The binder, a nanobody, covers a patch of the protein archease where an exposed loop runs into a strand, with neighbouring strands alongside. Every structure and outcome here is computed rather than measured.

Target: MRWEETEHTADVGIRAYGQTAGELFANAAEGMFSLVADLDGVRPVGEVEVRVTADDAPSLLVKWLSDLLYLHETEHLLFRSFDVRIEGTSLQGKARGEAIDKERHELKLVIKAVTYHRLSVDLERGVAEIIFDI

Starting design: QVQLVESGGGLVQAGDSLRLSCAASGLTVSKYLMGWFRQAPGREREFVASIWWSDGETYGTDSVKGRFAISRDNAKNTMYLQMNSLKPEDTAVYYCAARKITSGTNEFQYWGQGTQVTVSS

Modelled complex:
């Protein structure tokens, strides 16, 4: 299992899994964008690169997801696949997808922000929990 | 000079299988996104499937998902499209295409001449 939606009363969140930190962060991004759109219709024909650093793993995850969300909002992109390499608290990621096409893409939720609310990253167990502001 | 040459098209009956090949020359395939497109008479050319040569990530559209599989053979610089459970709606000219991953556009730049696939009912 790469990710799953978690139960909440007013917000939306995911729990992501990975055997490595990079896999965990890639699966978290996939989970976030699966809330935004039906990714089956998103063609991975373009690629962007994201580079971030942070003081710890939870902050690194928030920066990673927030940068992708920013690109989605400003460049009008959807992403469906992710490759993440993490060394210490530095992250180099690639996200593949395409520009939003209102005729082909099924948009779902609008995510306003990645939050620190009940944020957890357990690299030894390979599990992260993230809640989004919608 | 980049050349993409398709082969393997033909006339088949519904339910049959075909494998298309695209032999690539004049390019370093690992620097390319490779794909298959098709165009039926009177219709626009449509995306069918893609493969990122460098890491092997594949994608196929919903209309062909589960029936077509894209793959590559690094030793032969050849991309394949395995087409199973063919339907009359799959009748088209099939094109292989390539785009350099460092280009400033997502448009495919190199195209083969196409191979005809005809599926009779």
């Amino acid at each position: 299992m790469r990710w799953e939606e978690t139960e909440h009363t007013a917000d939306v969140g995911i729990r992501a899994y990975g055997q490595t930190a990079g896999e965990l962060f890639a699966n978290a991004a996939e989970g976030m964008f699966s809330l935004v759109a039906d990714l089956d219709g998103v063609r991975p024909v373009g690629e962007v690169e994201v580079r971030v650093t942070a003081d710890d793993a939870p902050s690194l995850l928030v920066k990673w997801l927030s940068d992708l969300l920013y690109l989605h909002e400003t460049e009008h992109l959807l992403f469906r696949s992710f490759d993440v390499r993490i060394e210490g608290t530095s992250l180099q990621g690639k996200a593949r997808g395409e520009a939003i096409d209102k005729e082909r893409h099924e948009l779902k939720l609008v995510i306003k922000a990645v939050t620190y609310h009940r944020l957890s990253v357990d690299l030894e167990r390979g599990v992260a929990e993230i809640i989004f502001d919608i | 000079q980049v050349q993409l040459v398709e082969s393997g098209g033909g006339l088949v009956q519904a339910g049959d299988s075909l494998r298309l090949s695209c032999a690539a020359s004049g390019l370093t395939v690992s620097k390319y996104l490779m794909g298959w497109f098709r165009q039926a008479p009177g219709r626009e050319r449509e995306f069918v499937a893609s493969i990122w040569w460098s890491d092997g990530e594949t994608y196929g559209t919903d209309s062909v998902k589960g029936r077509f599989a894209i793959s590559r053979d690094n030793a032969k610089n050849t991309m394949y499209l395995q087409m199973n459970s063919l339907k009359p709606e799959d009748t088209a000219v099939y094109y292989c295409a390539a785009r350099k991953i460092t280009s400033g556009t997502n448009e495919f730049q190199y195209w083969g001449q196409g191979t005809q696939v005809t599926v009779s009912s």

Numbering is sequential along each chain, not by an antibody scheme. All mutations are in the binder, each made on the running best.

## Mutant 1

Leu33 rests on target Val45, Trp52 lies along target Pro44 to Glu47 and Arg96, and Glu57 bonds to target Ser81 and Arg96. Is predicted binding lower or higher after Leu33Ile + Trp52Asp + Glu57Trp?

Result: Much lower. No reliable pose emerges, perhaps because a broad aromatic contact and a salt bridge go together.

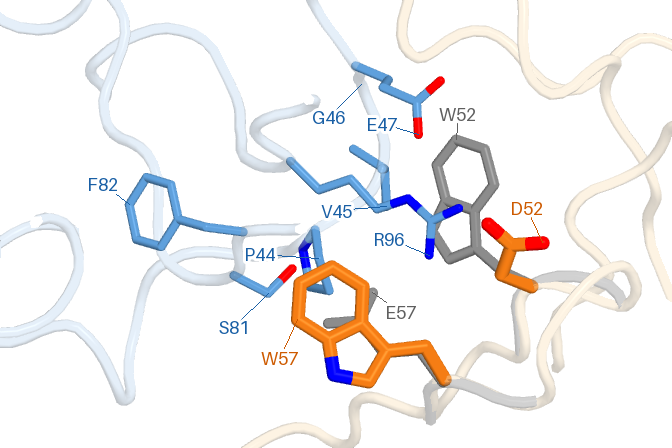
Trp52Asp and Glu57Trp near target Pro44 and Arg96, with old side chains gray, new ones orange and target residues blue. Here and below, any dashes link polar atoms that lie close in one sampled model; the discussion ignores those that don't recur across predictions.

## Mutant 2

In CDR3, Arg99 hydrogen-bonds to target Val45's backbone, while Ser103 and Gly104 make no lasting contact. Does predicted binding go up, down or stay flat after Arg99Lys + Ser103Asp + Gly104Phe?

Result: Up, and all three carry forward. The pose shifts, and Lys65 loses its salt bridge to target Asp40. Lys99 keeps the backbone bond, and Asp103 only grazes the target. Phe104 nestles among target Gly46 to Val48, Leu77, Phe79, Gly97 and Glu98, bonding backbone to backbone with target Ala99. Covering this partly hydrophobic patch plausibly helps, though no mutation is isolated.

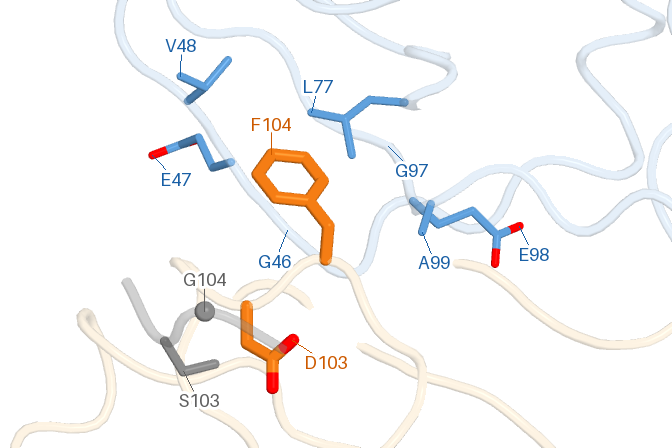
Gly104Phe and Ser103Asp near target Val48, Leu77 and Glu98.

## Mutant 3

Leu33 and Lys99 touch target Val45, and Asp55 pairs with target Arg96. What is the predicted net effect of Leu33Val + Asp55Gln + Lys99Phe?

Result: A large loss, with no dependable pose. Glutamine cannot form the salt bridge, and phenylalanine's side chain cannot donate a hydrogen bond; either could matter.

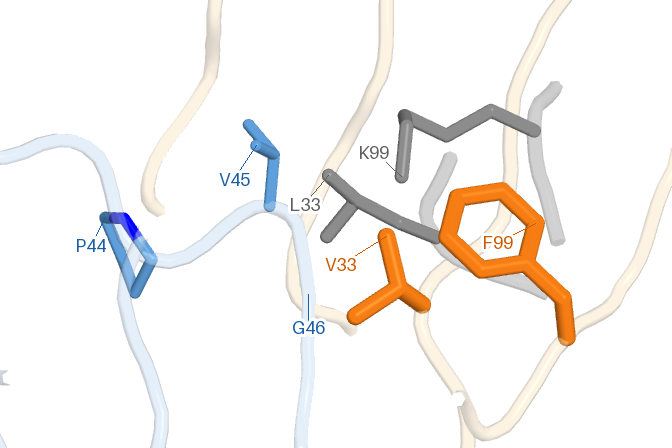
Leu33Val and Lys99Phe near target Val45.

## Mutant 4

Ser54 and Glu57 both bond to target Arg96, and Thr105 brushes target Val45. Does Ser54Arg + Glu57Leu + Thr105Ala raise predicted binding?

Result: It doesn't; it lowers it. Arg54 pairs with target Glu47 but sits near the positive Lys94 and Arg96. Leu57 gives up the bonds to target Ser81 and Arg96, while Ala105 changes little. Repulsion and lost bonds probably outweigh the new pair.

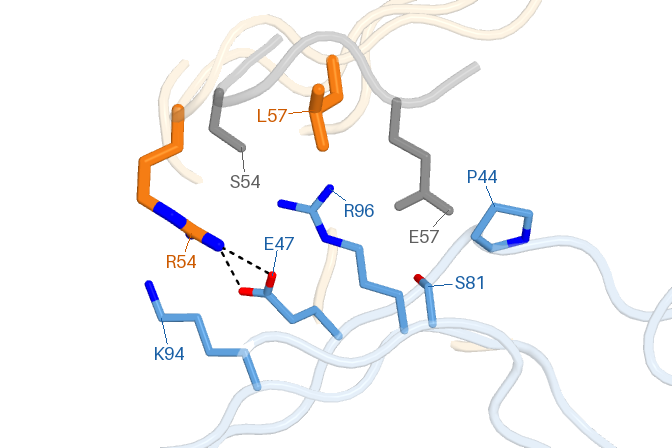
Glu57Leu and Ser54Arg near target Glu47, Lys94 and Arg96.

## Mutant 5

Ile101 bonds backbone to backbone with target Glu47, which Thr102 grazes. Is predicted binding enhanced by Ile101Leu + Thr102Lys?

Result: Yes, enhanced, and both carry forward. Neither new residue holds a steady contact. Tyr59 regains an earlier contact with target Val42, but Ser54 loses its bond to target Arg96. The contacts do not explain the gain.

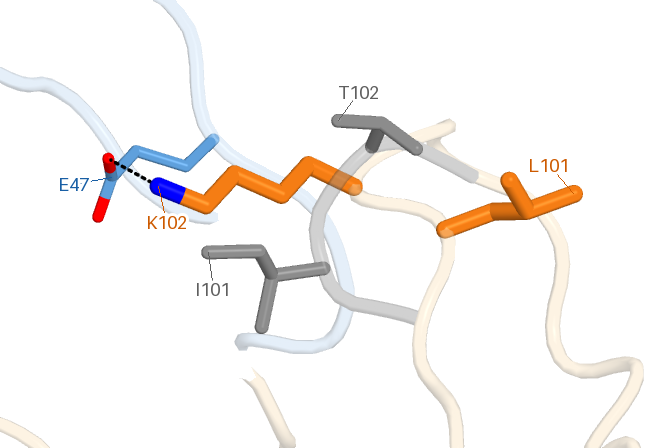
Ile101Leu and Thr102Lys near target Glu47.

## Mutant 6

Trp52 covers target Pro44 to Glu47 and Arg96, hydrogen-bonding to Pro44's backbone. Asn106 touches target Val45 and bonds to target Arg43 and Glu98. Is predicted binding lower or higher after Trp52Ile + Asn106Pro?

Result: Much lower. Ile52 reaches only target Arg96, and Pro106 loses steady contact. Leu101 settles onto target Glu47, but Phe104's backbone bond disappears. Lost packing and hydrogen bonds may be the cost in this setting.

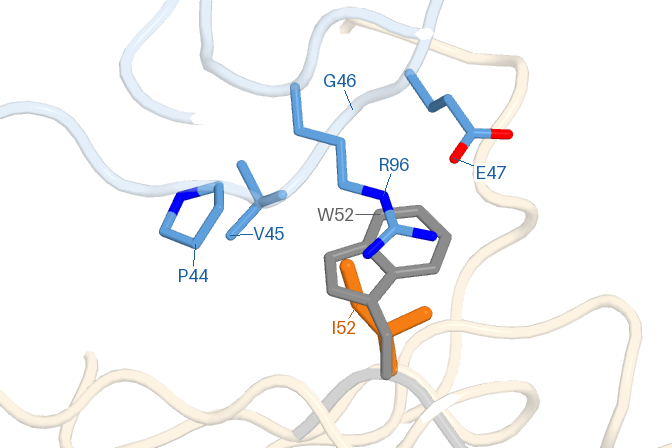
Trp52Ile near target Pro44 to Glu47 and Arg96.

## Mutant 7

Leu33 touches target Val45, Asp55 pairs with target Arg96, and Asn106 bonds to target Arg43 and Glu98. Up, down or flat: predicted binding after Leu33Asn + Asp55Ser + Asn106Asp?

Result: Far down, with no credible pose. Polar asparagine may suit valine poorly, serine forfeits the salt bridge, and Asp106 could repel target Glu98.

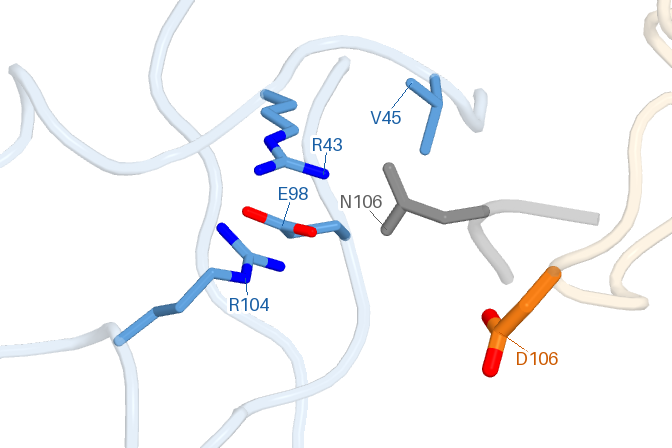
Asn106Asp near target Arg43, Val45 and Glu98.

## Mutant 8

Leu33, Trp52 and Asn106 all touch target Val45. What is the predicted net effect of Leu33Val + Trp52Ile + Asn106Pro?

Result: A net gain, and all three carry forward. Val33 stays on target Val45, Ile52 meets target Arg96, and Pro106 skims target Ala99. Leu101 lies against target Gly46 and Glu47, bonding to the latter's backbone, while Phe104 loses its backbone bond.

Only Leu33Val separates this from mutant 6, so it makes the difference in this combination. The smaller valine may let the loops settle better, though the contacts barely distinguish the two mutants.

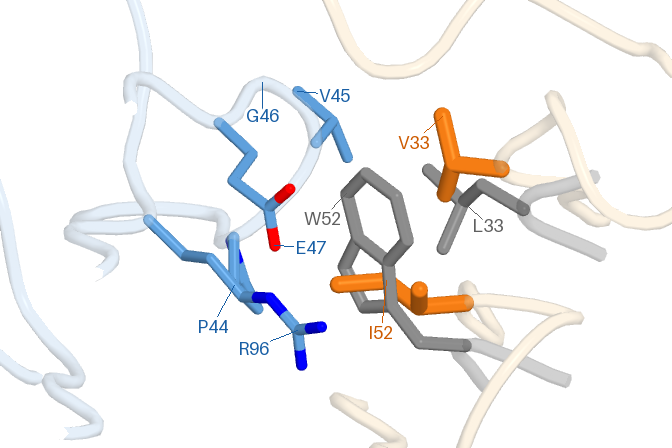
Trp52Ile and Leu33Val near target Val45 and Arg96.

## Mutant 9

Leu101 bonds to target Glu47's backbone, and Phe104 covers the patch around target Val48. Does Leu101Pro + Phe104Gly raise predicted binding?

Result: It doesn't; it lowers it sharply, leaving no reliable pose. Proline lacks a backbone NH and glycine a side chain, so both contacts are probably weakened.

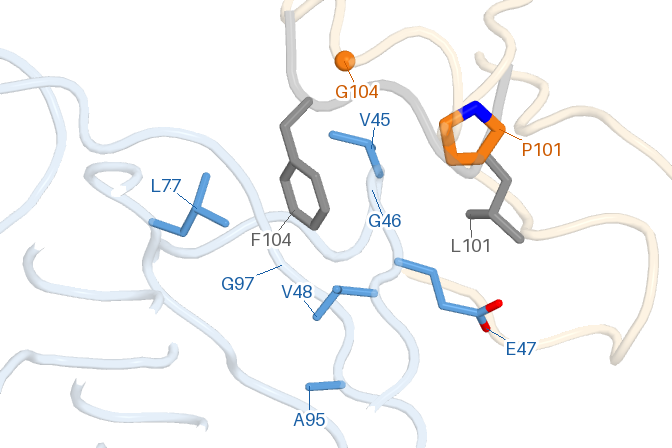
Phe104Gly and Leu101Pro near target Glu47, Val48 and Leu77.

## Mutant 10

Ser50 grazes target Val45, Lys102 grazes target Glu47, and Phe104 meets target Leu77 and Phe79. Is predicted binding enhanced by Ser50Tyr + Lys102Pro + Phe104His?

Result: No, greatly diminished, and the pose is uncertain. Tyrosine may crowd the interface, proline may distort CDR3, and histidine is more polar than the ring it replaces.

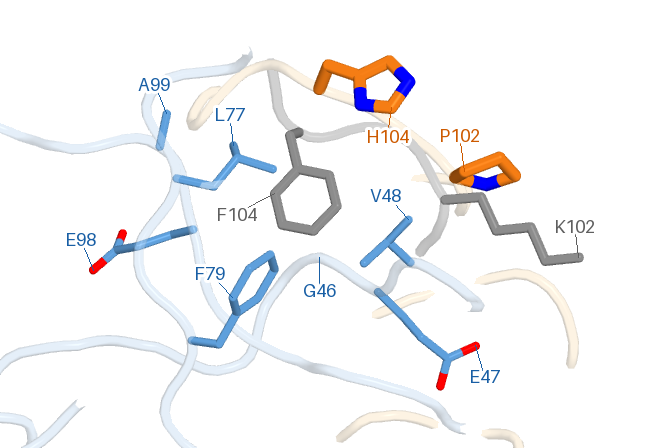
Phe104His and Lys102Pro near target Glu47, Leu77 and Phe79.

## Mutant 11

Glu57 contacts target Pro44, Ser81 and Arg96, and Phe108 leans on target Val45. Is predicted binding lower or higher after Glu57Asn + Phe108Tyr?

Result: Much lower, with no trustworthy pose. Shorter, neutral asparagine cannot keep the salt bridge, and tyrosine's hydroxyl may sit poorly near valine.

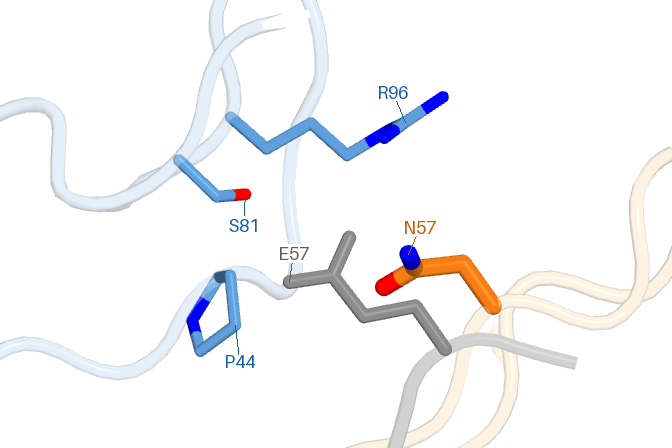
Glu57Asn near target Pro44, Ser81 and Arg96.

## Mutant 12

Tyr59 bonds to target Asp40's backbone and lies against target Val42 to Pro44 and Arg80. Asp103 brushes target Val45, and Phe104 covers target Val48. Up, down or flat: predicted binding after Tyr59Arg + Asp103Thr + Phe104Tyr?

Result: Far down, without a dependable pose. Arg59 would face target Arg43 and Arg80, so repulsion is one possible cause.

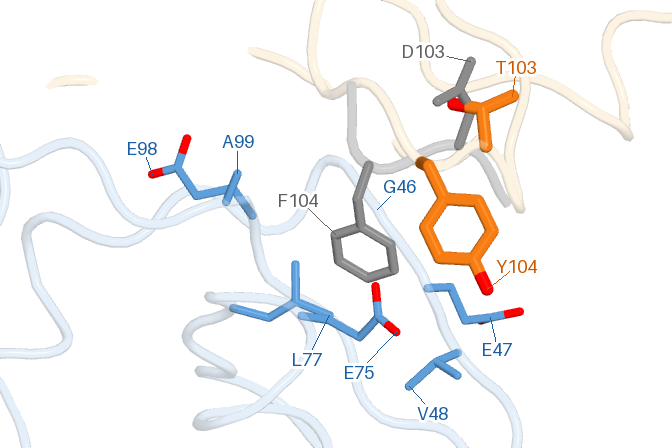
Phe104Tyr and Asp103Thr near target Val48, Glu75 and Leu77.

## Mutant 13

Lys99, Leu101 and Phe104 line target Val45 to Val48. What is the predicted net effect of Lys99Arg + Leu101Ile + Phe104Gly?

Result: A large loss, with no credible pose. All three restore starting residues. Losing the ring seems the likeliest cause, since arginine and isoleucine made backbone bonds here earlier.

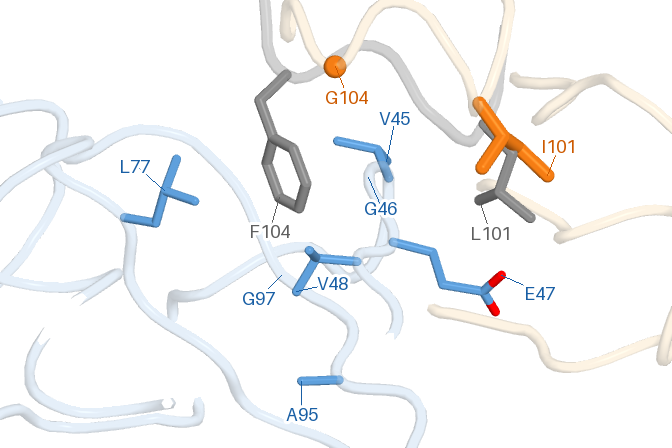
Phe104Gly and Leu101Ile near target Glu47, Val48 and Leu77.

## Mutant 14

Ile52 rests against target Arg96, and Phe108 against target Val45. Does Ile52Asp + Phe108Thr raise predicted binding?

Result: It doesn't; it lowers it greatly, and no pose is reliable. Aspartate could pair with arginine, but both mutations remove hydrophobic bulk, which may matter more.

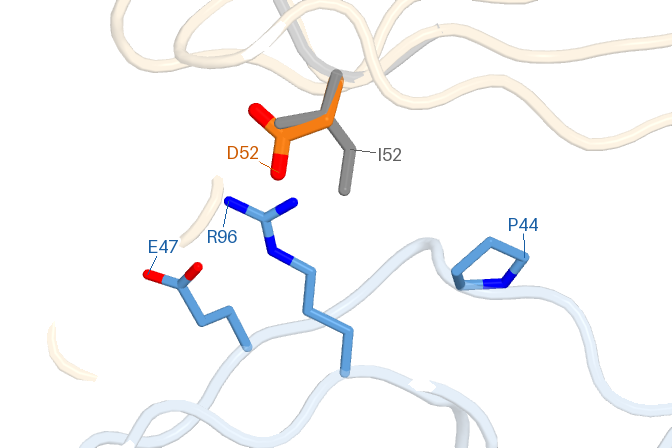
Ile52Asp near target Pro44, Glu47 and Arg96.

## Mutant 15

Lys100 grazes target Val45, Leu101 lies on target Gly46 and Glu47, and Phe104 reaches target Phe79 and Gly97. Is predicted binding enhanced by Lys100Pro + Leu101Phe + Phe104Tyr?

Result: No, greatly diminished. Pro100 still only grazes, and Phe101 spreads onto target Val45 and Arg96. Tyr104 touches just target Val48, Glu75 and Leu77, suggesting that its hydroxyl displaces the ring. Glu57 loses target Ser81, and Tyr59 loses target Val42.

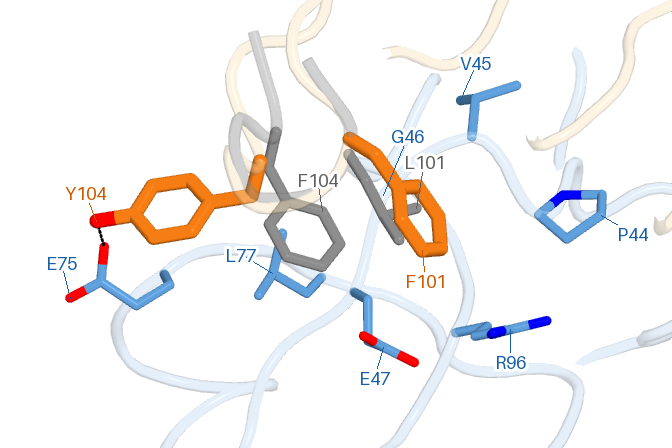
Phe104Tyr and Leu101Phe near target Glu75, Leu77 and Arg96.

## Mutant 16

Ser50 brushes target Val45, and Leu101 bonds to target Glu47's backbone. Is predicted binding lower or higher after Ser50Phe + Leu101Phe?

Result: Much lower. Phe50 meets target Arg43 and Val45, and Phe101 spreads to target Arg96 but lacks the backbone bond. Glu57 loses target Pro44 and Ser81, and Tyr59 loses target Val42. The added bulk may push CDR2 out of place.

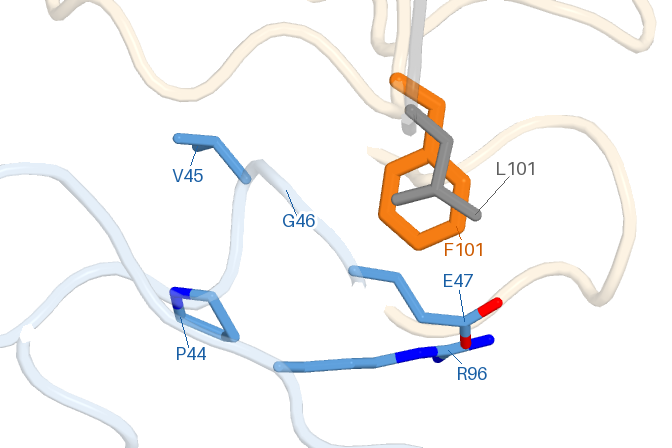
Leu101Phe near target Val45, Glu47 and Arg96.

## What this target wants

The overall best is mutant 8, predicted to bind far better than the start, with a confidently modelled interface.

Final design: QVQLVESGGGLVQAGDSLRLSCAASGLTVSKYVMGWFRQAPGREREFVASIIWSDGETYGTDSVKGRFAISRDNAKNTMYLQMNSLKPEDTAVYYCAAKKLKDFTPEFQYWGQGTQVTVSS

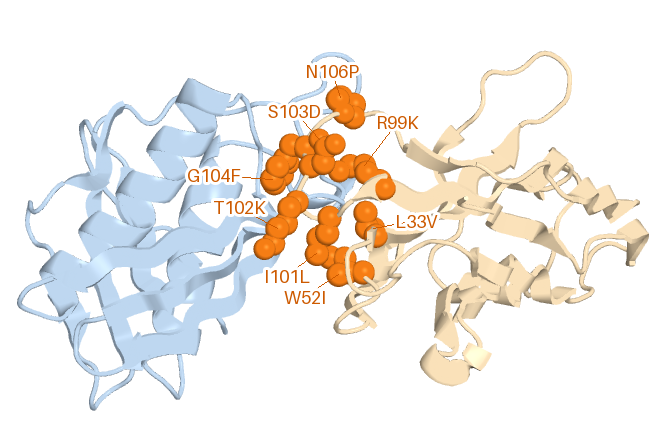
The final complex, target pale blue and binder pale orange, with side chains that differ from the start as orange spheres.

The predictions favor phenylalanine at binder position 104, against target Val48, Leu77 and Phe79. Around target Val45 they favor hydrophobic Val33 and Phe108, with Lys99 and Leu101 bonding to the target's backbone. Acidic Asp55 and Glu57 suit target Arg96, while aromatic Tyr59 spans target Asp40 to Pro44, beside the binder's Phe47 on target Arg43. Ile52 and Pro106 are favored together only alongside Val33.

Because mutations came in groups, the cautions are inferences. The predictions favor avoiding neutral residues at binder positions 55 and 57, positive charge at 54 or 59, aspartate at 52, bulky rings at 50 or 101, and glycine or polar rings at 104.